# A minibinder against tRNA(Ile)-lysidine synthase

The target is tRNA(Ile)-lysidine synthase from a Gammaproteobacteria bacterium, an enzyme that modifies the anticodon of an isoleucine tRNA. The sequence used may be one domain of it.

Target sequence: MFVPDNLRDINLENYSRIAVAFSGGLDSSVLLHSLVSIPEFKEKVFAIHVNHGLSPNSKSWIKHCDKFCSGLGVNFIPLTIELENSKTNENILRKARYEALFSCLKQGDVLCTAHHQDDHIETILFRILRGTGIKGLAGIEKYSQMEGIDLIRPLISYSKKDLLDYANKFEVNWIEDESNEDLSISRNFIRKKVIPNLKKTIGQNIKILFLIYQVRQKKLMKF

Starting binder, 84 residues: MERLRRYLEANGYILYVVRITYPDGRVELNLIVRRKALDPEGRPRYWIFRRDERGRWYLADGPEDEEAREVLREIRILLRDENQ

This is the structural model for those sequences.
Amino acid sequence: MFVPDNLRDINLENYSRIAVAFSGGLDSSVLLHSLVSIPEFKEKVFAIHVNHGLSPNSKSWIKHCDKFCSGLGVNFIPLTIELENSKTNENILRKARYEALFSCLKQGDVLCTAHHQDDHIETILFRILRGTGIKGLAGIEKYSQMEGIDLIRPLISYSKKDLLDYANKFEVNWIEDESNEDLSISRNFIRKKVIPNLKKTIGQNIKILFLIYQVRQKKLMKF
Amino acid sequence: MERLRRYLEANGYILYVVRITYPDGRVELNLIVRRKALDPEGRPRYWIFRRDERGRWYLADGPEDEEAREVLREIRILLRDENQ
């Protein structure tokens, strides 16, 4: 079970500010709620919400996120992004979202995202299916750096079930985004179709993680 | 901006312009420049350019090499009026 005290090992209090990429969904709501529950972190935590501006639900999502942050005593910064190109792809949208997040950050800050164990597995499988080299098979790292700012994924070792159990226990409310049901060639297809069938065929999630771990260890071994 | 887009596309790049709107209504532009050709490892190459507090463009992310410096030089030249 996820316990916020386990996040103390990350030493987030050593940063000037702790920014949370806050979508209002389950994962980011659990992350924000749990970080604020740690006294050493609370006064440094703020939330950045990036929306694409053209969604008919964006105003209601912003209102929900604002209420959530206000209830926690957390500063909330809603940003709107627009890409001026009509044709784009998943990678460009991700980069645009990160650019908006970084526009709120200064040297000495840290950015936390709510990536978790299931996202790690999905990323590895997505990269395998694209034929990515050994470097991509490492999946999502807990610690990385972008634009001179540390990126940390405090929830990377926890499952979606762990986050849901936390949300139910602490009565954390969140938003369901119907775009998560889009099954085009993307991470949603892997999550909804590929992983469930692998679990049925190969067994539990642990066996999938072990297989991925073995591939990574064999490829990283020195001779 | 249209001159920059034409220059970049003629030279093998794609320009994406990210418009960021803040709560106070202020707008900032960030530039994502993608090379059309993949690197030797089969991955697309990107650079991100942003303006500093004085309005000068700089490389915010991506490989810092001669290609990036040439792109940055052209950004500064072709968008000069926007620095004023």

The site on the target comprises a strand (I77 to L83), the following loop with E84 and N85, and a helix running through I92, K95, A96, E99 and S103. Target E99 and the loop residue E147 make one side of the site acidic. The binder pairs its first strand with the target's through backbone hydrogen bonds and lays side chains from its sheet against the helix.

All structures and outcomes here come from a prediction model rather than measurement, and real binding may differ. Each mutant is built on and compared with the reference, meaning the best design so far.

## The sheet facing target E99

N30Y on the target: probably a wash, by prediction. In the binder's second strand, N30 hydrogen bonds to target E99. The tyrosine instead rests against A96 and E99 and hydrogen bonds to the backbone of A96. Elsewhere, binder R5 gains a salt bridge to target E84, but L15 and Y16 lose their contacts with target N85, and binder D61 comes near the like charge of E99. Gains and losses may cancel, and the starting design remains the reference.

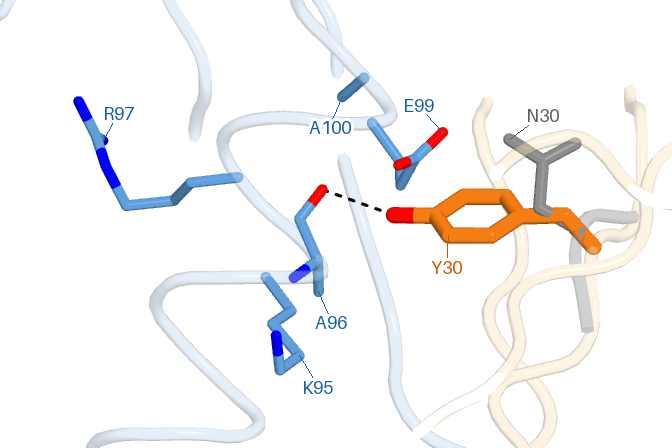
N30Y, with the old side chain in gray, the new one in orange, and target K95, A96, R97, E99 and A100 in blue. Dashes in these pictures mark polar contacts in a single prediction; only those that persist from model to model count as bonds in the text.

Swapping in N30V is expected to make a stronger binder. Valine trades the hydrogen bond to target E99 for packing against the same residue. Binder R50 picks up a hydrogen bond to the E99 backbone and loses its salt bridge to target E147. A small, branched side chain suits a strand and can cover the carbon stem of a glutamate, which may explain why it helps where the bulkier tyrosine does not. N30V joins the reference.

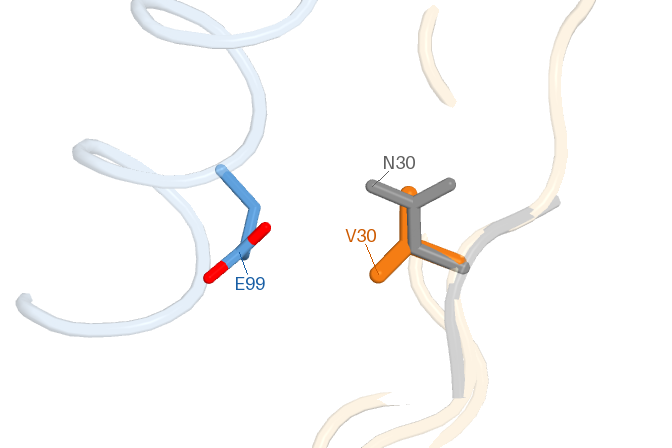
N30V beside target E99.

When R50Q is introduced into the reference, predicted binding weakens. R50, in the binder's third strand, forms a salt bridge with target E99, hydrogen bonds to its backbone and touches S103. Glutamine offers only a hydrogen bond to E99, and binder D61 now lies close to that glutamate. A plausible reading is that removing the positive charge leaves acids on the two proteins facing each other uncompensated. R50 stays.

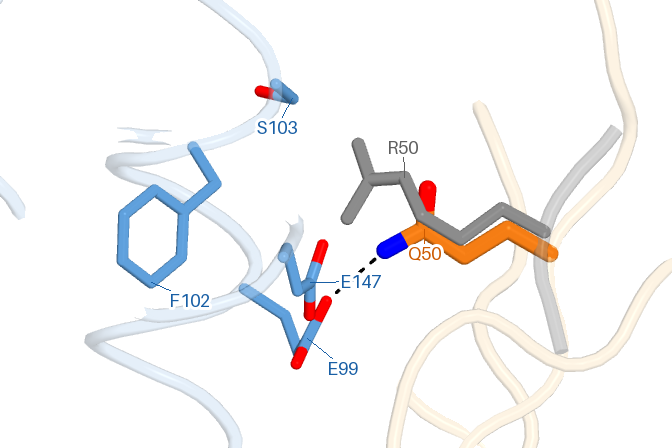
R50Q among target E99, F102, S103 and E147.

## The paired strand and the binder's first helix

Entry for R19F. Predicted verdict: a severely impaired binder. R19 sits in the binder's first strand, where its backbone pairs with target E82 and its side chain forms a salt bridge to E84. With phenylalanine, the model cannot place the binder reliably, so there are no new contacts to read. An uncharged ring is presumably a poor partner for these two glutamates, and the swap is dropped.

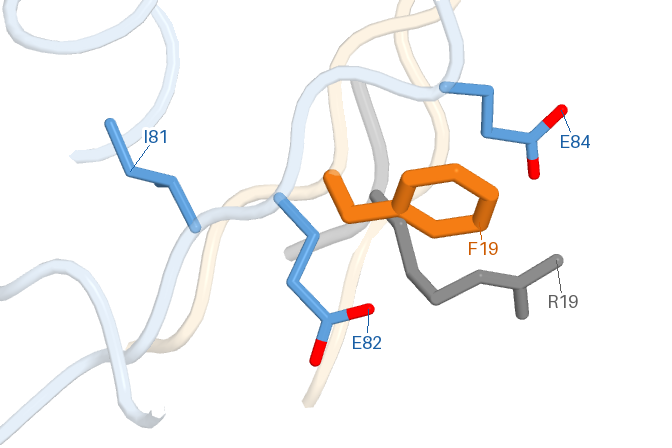
R19F laid onto the reference pose, with target I81, E82 and E84.

Basically, R5Y leaves computed binding where it is. R5, in the binder's first helix, only grazes target E84 and N85, and the tyrosine just brushes N85. Binder R19 adds some packing against E84. The charge at position 5 seems too peripheral to matter much, and the reference is unchanged.

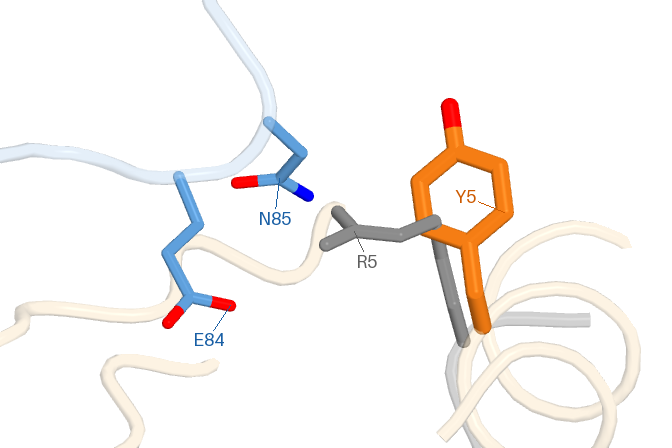
R5Y near target E84 and N85.

In the modelled complex, the L15I mutant binds about as favorably as the reference. This first-strand position hydrogen bonds to target N85 through its backbone, which isoleucine does just as leucine does. Binder V18 loses contact with target I81 at no evident cost. L15 is kept.

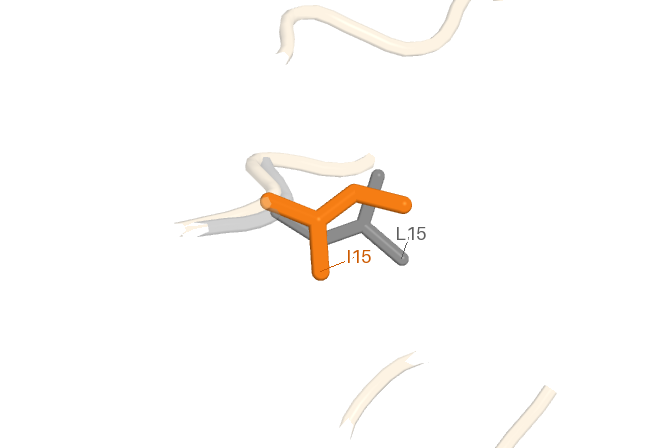
L15I, with no target residue close enough to be drawn.

V17S on the target: no real change predicted. Both valine and serine pair backbone to backbone with target E84 and lie against it, while binder I32 gains a contact with target A96. As at position 15, the main chain appears to do the work, so a small polar side chain is tolerated. The reference retains V17.

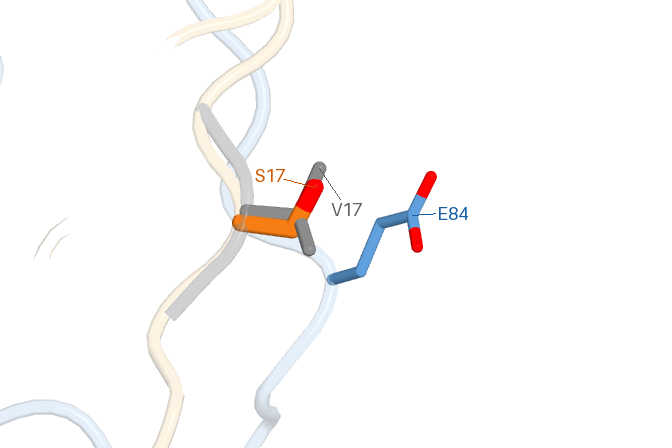
V17S beside target E84.

Swapping in R5I should, by the model, leave an equally good binder. The arginine's glancing contacts with target E84 and N85 disappear, and isoleucine makes no lasting contact of its own. Together with R5Y, this suggests that the helix position contributes little to the interface. The swap is not carried forward.

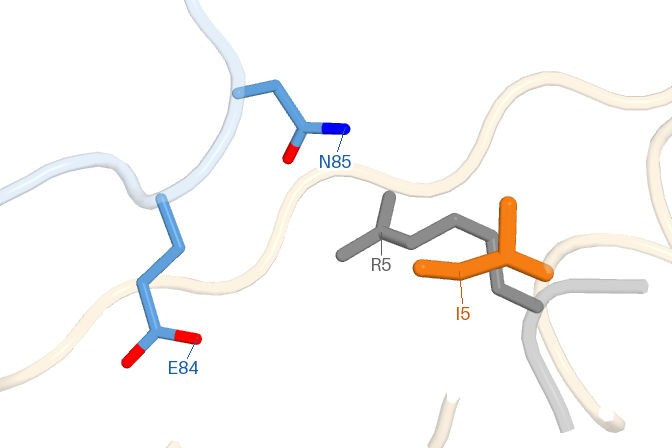
R5I near target E84 and N85.

When R19L goes into the reference, predicted binding is greatly weakened. The arginine's backbone pairing with target E82 and salt bridge to E84 again give way to a complex the model cannot settle. Leucine is smaller than phenylalanine and not aromatic, so ring bulk alone is an unlikely cause. Both swaps put a hydrophobic group in place of a positive charge beside target acids, which is the likelier problem. R19 stays.

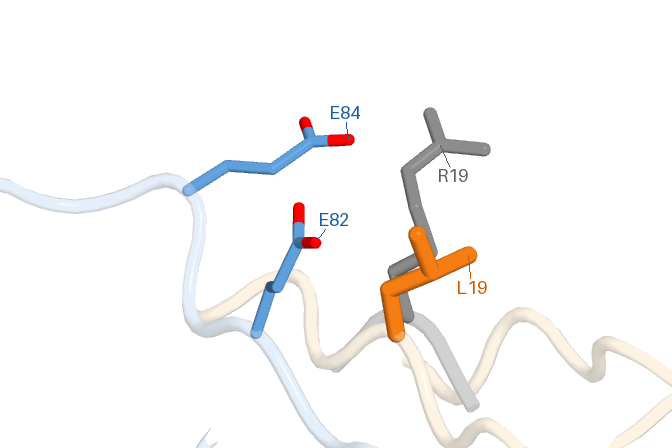
R19L laid onto the reference pose, with target E82 and E84.

## The rim near target S103 and E147

Entry for E28V. Predicted verdict: an equivalent binder. E28, in the binder's second strand, hardly reaches target S103, and valine has no consistent contact with the target. Binder R50 regains its salt bridge to target E147, but neither that nor the removal of an outlying acid brings a clear benefit. The reference keeps E28.

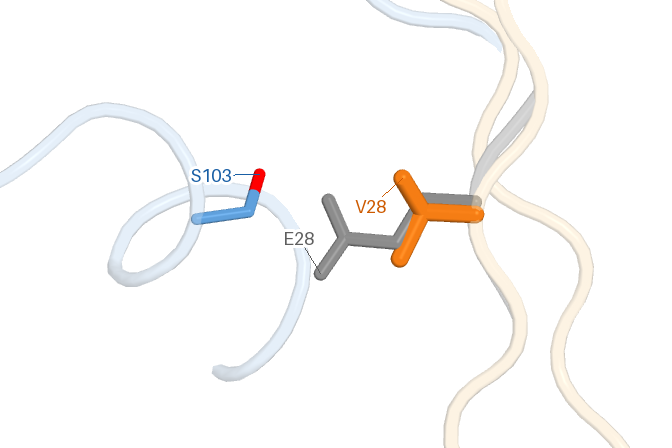
E28V near target S103.

Basically, D61N pushes predicted binding upward. D61 lies in a binder loop against target E147, placing two negative charges together. Asparagine has nearly the same shape and keeps the contact without the charge. Binder R50 bridges to E147 and I32 reaches target I92, while binder I20 loses target L79 and Y46 loses a hydrogen bond to target N91. Relief of repulsion is the likeliest cause, since E28V restores the same salt bridge without helping. The reference becomes N30V+D61N.

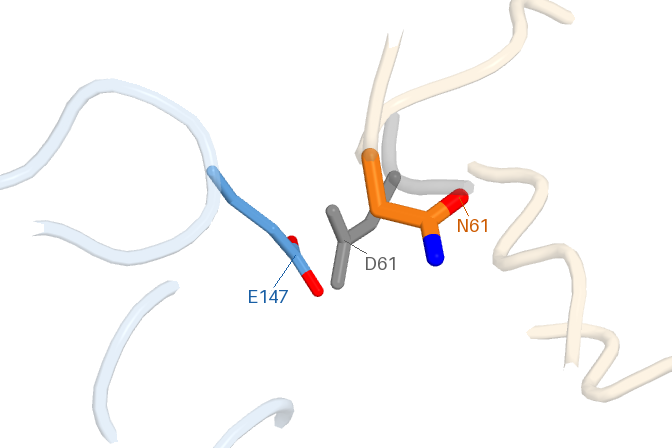
D61N beside target E147.

In the modelled complex, Y22M binds about as well as this new reference. Y22, at the end of the binder's first strand, touches target L79 and S103 and hydrogen bonds to the serine. Methionine keeps only L79, which binder I20 now touches too. The contact of binder I32 with target I92 and the bridge from R50 to target E147 both lapse. Hydrophobic cover of L79 may be enough here, but with nothing gained, Y22 remains.

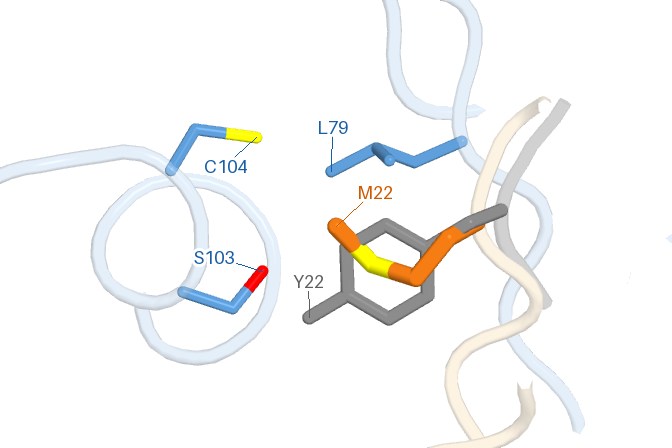
Y22M with target L79, S103 and C104.

## The target helix and neighboring loops

I32W on the target: a large impairment is predicted. From the binder's second strand, I32 packs against target I92 and K95. Tryptophan touches both and adds E99, but binder V30 loses target E99, Y46 loses K95, and V18 loses I81. The large ring probably crowds the space between sheet and helix, gaining its own contact at its neighbors' expense. I32 is kept.

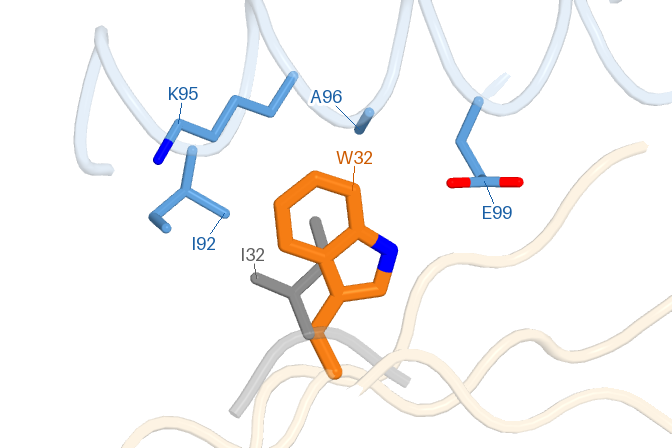
I32W against target I92, K95, A96 and E99.

Swapping in R50I is expected to leave binding about equal. The arginine bridges to target E99 and E147 and leans on F102, whereas isoleucine only skims E99. Along the paired strand, binder R19 gains a salt bridge to target E82, Y16 shifts from target N85 to L83, and V18 loses target I81 and L83. The contacts do not readily explain why so much can be lost without cost.

R50Q, unlike this mutant, has D61 present, so the positive charge may matter less once that acid is gone. Both the side chain and the background differ, however, which leaves the idea untested. The reference keeps R50.

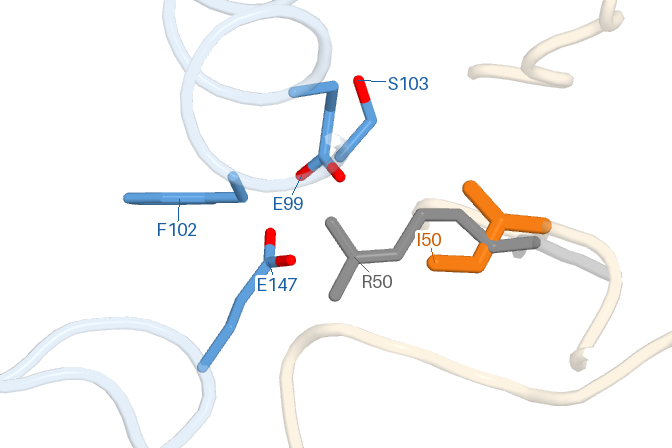
R50I among target E99, F102, S103 and E147.

When E41S is introduced, computed binding is essentially unchanged. E41, in a binder loop, rests on target G133, and the shorter serine makes no stable contact. This outlying contact appears dispensable, and the swap is not adopted.

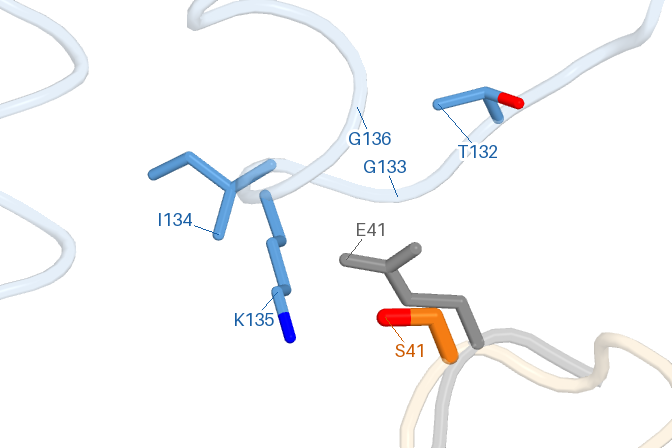
E41S near target T132, G133, I134, K135 and G136.

## The whole interface

The best design overall is N30V+D61N. It is predicted to bind better than the start, and its interface is modelled with confidence.

Final sequence: MERLRRYLEANGYILYVVRITYPDGRVELVLIVRRKALDPEGRPRYWIFRRDERGRWYLANGPEDEEAREVLREIRILLRDENQ

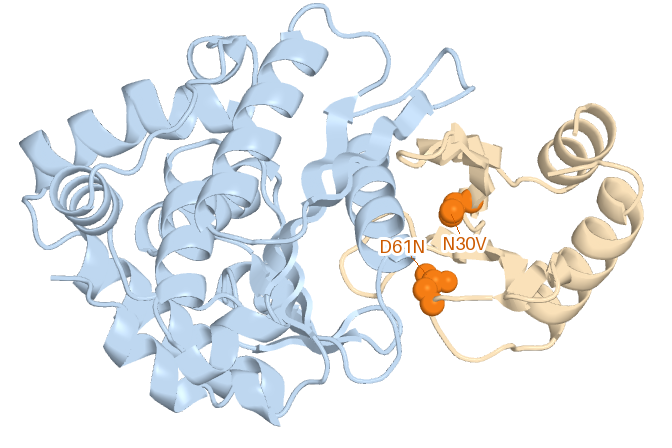
The final complex, with the target in pale blue, the binder in pale orange, and the N30V and D61N side chains as orange spheres.

The predictions favor a binder whose first strand pairs with the target, joining the backbones of binder V17, R19 and T21 to target E84, E82 and T80. Position 19 favors arginine beside target E84, while positions 15 and 17 tolerate the swaps tried. Binder Y16, V18, I20, P23, Y46 and I48 supply further packing, though no mutant tests them.

Against the target helix, the model prefers compact, branched hydrophobic side chains, valine at 30 and isoleucine at 32. Beside target E147 it prefers neutral asparagine to aspartate at 61. Position 22 accepts tyrosine or methionine, position 50 accepts arginine or, with N61 present, isoleucine, and positions 5, 28 and 41 seem to matter little. The predictions argue against a hydrophobic residue at 19, a bulky ring at 32, and an acid at 61, especially when R50 is not there to offset it.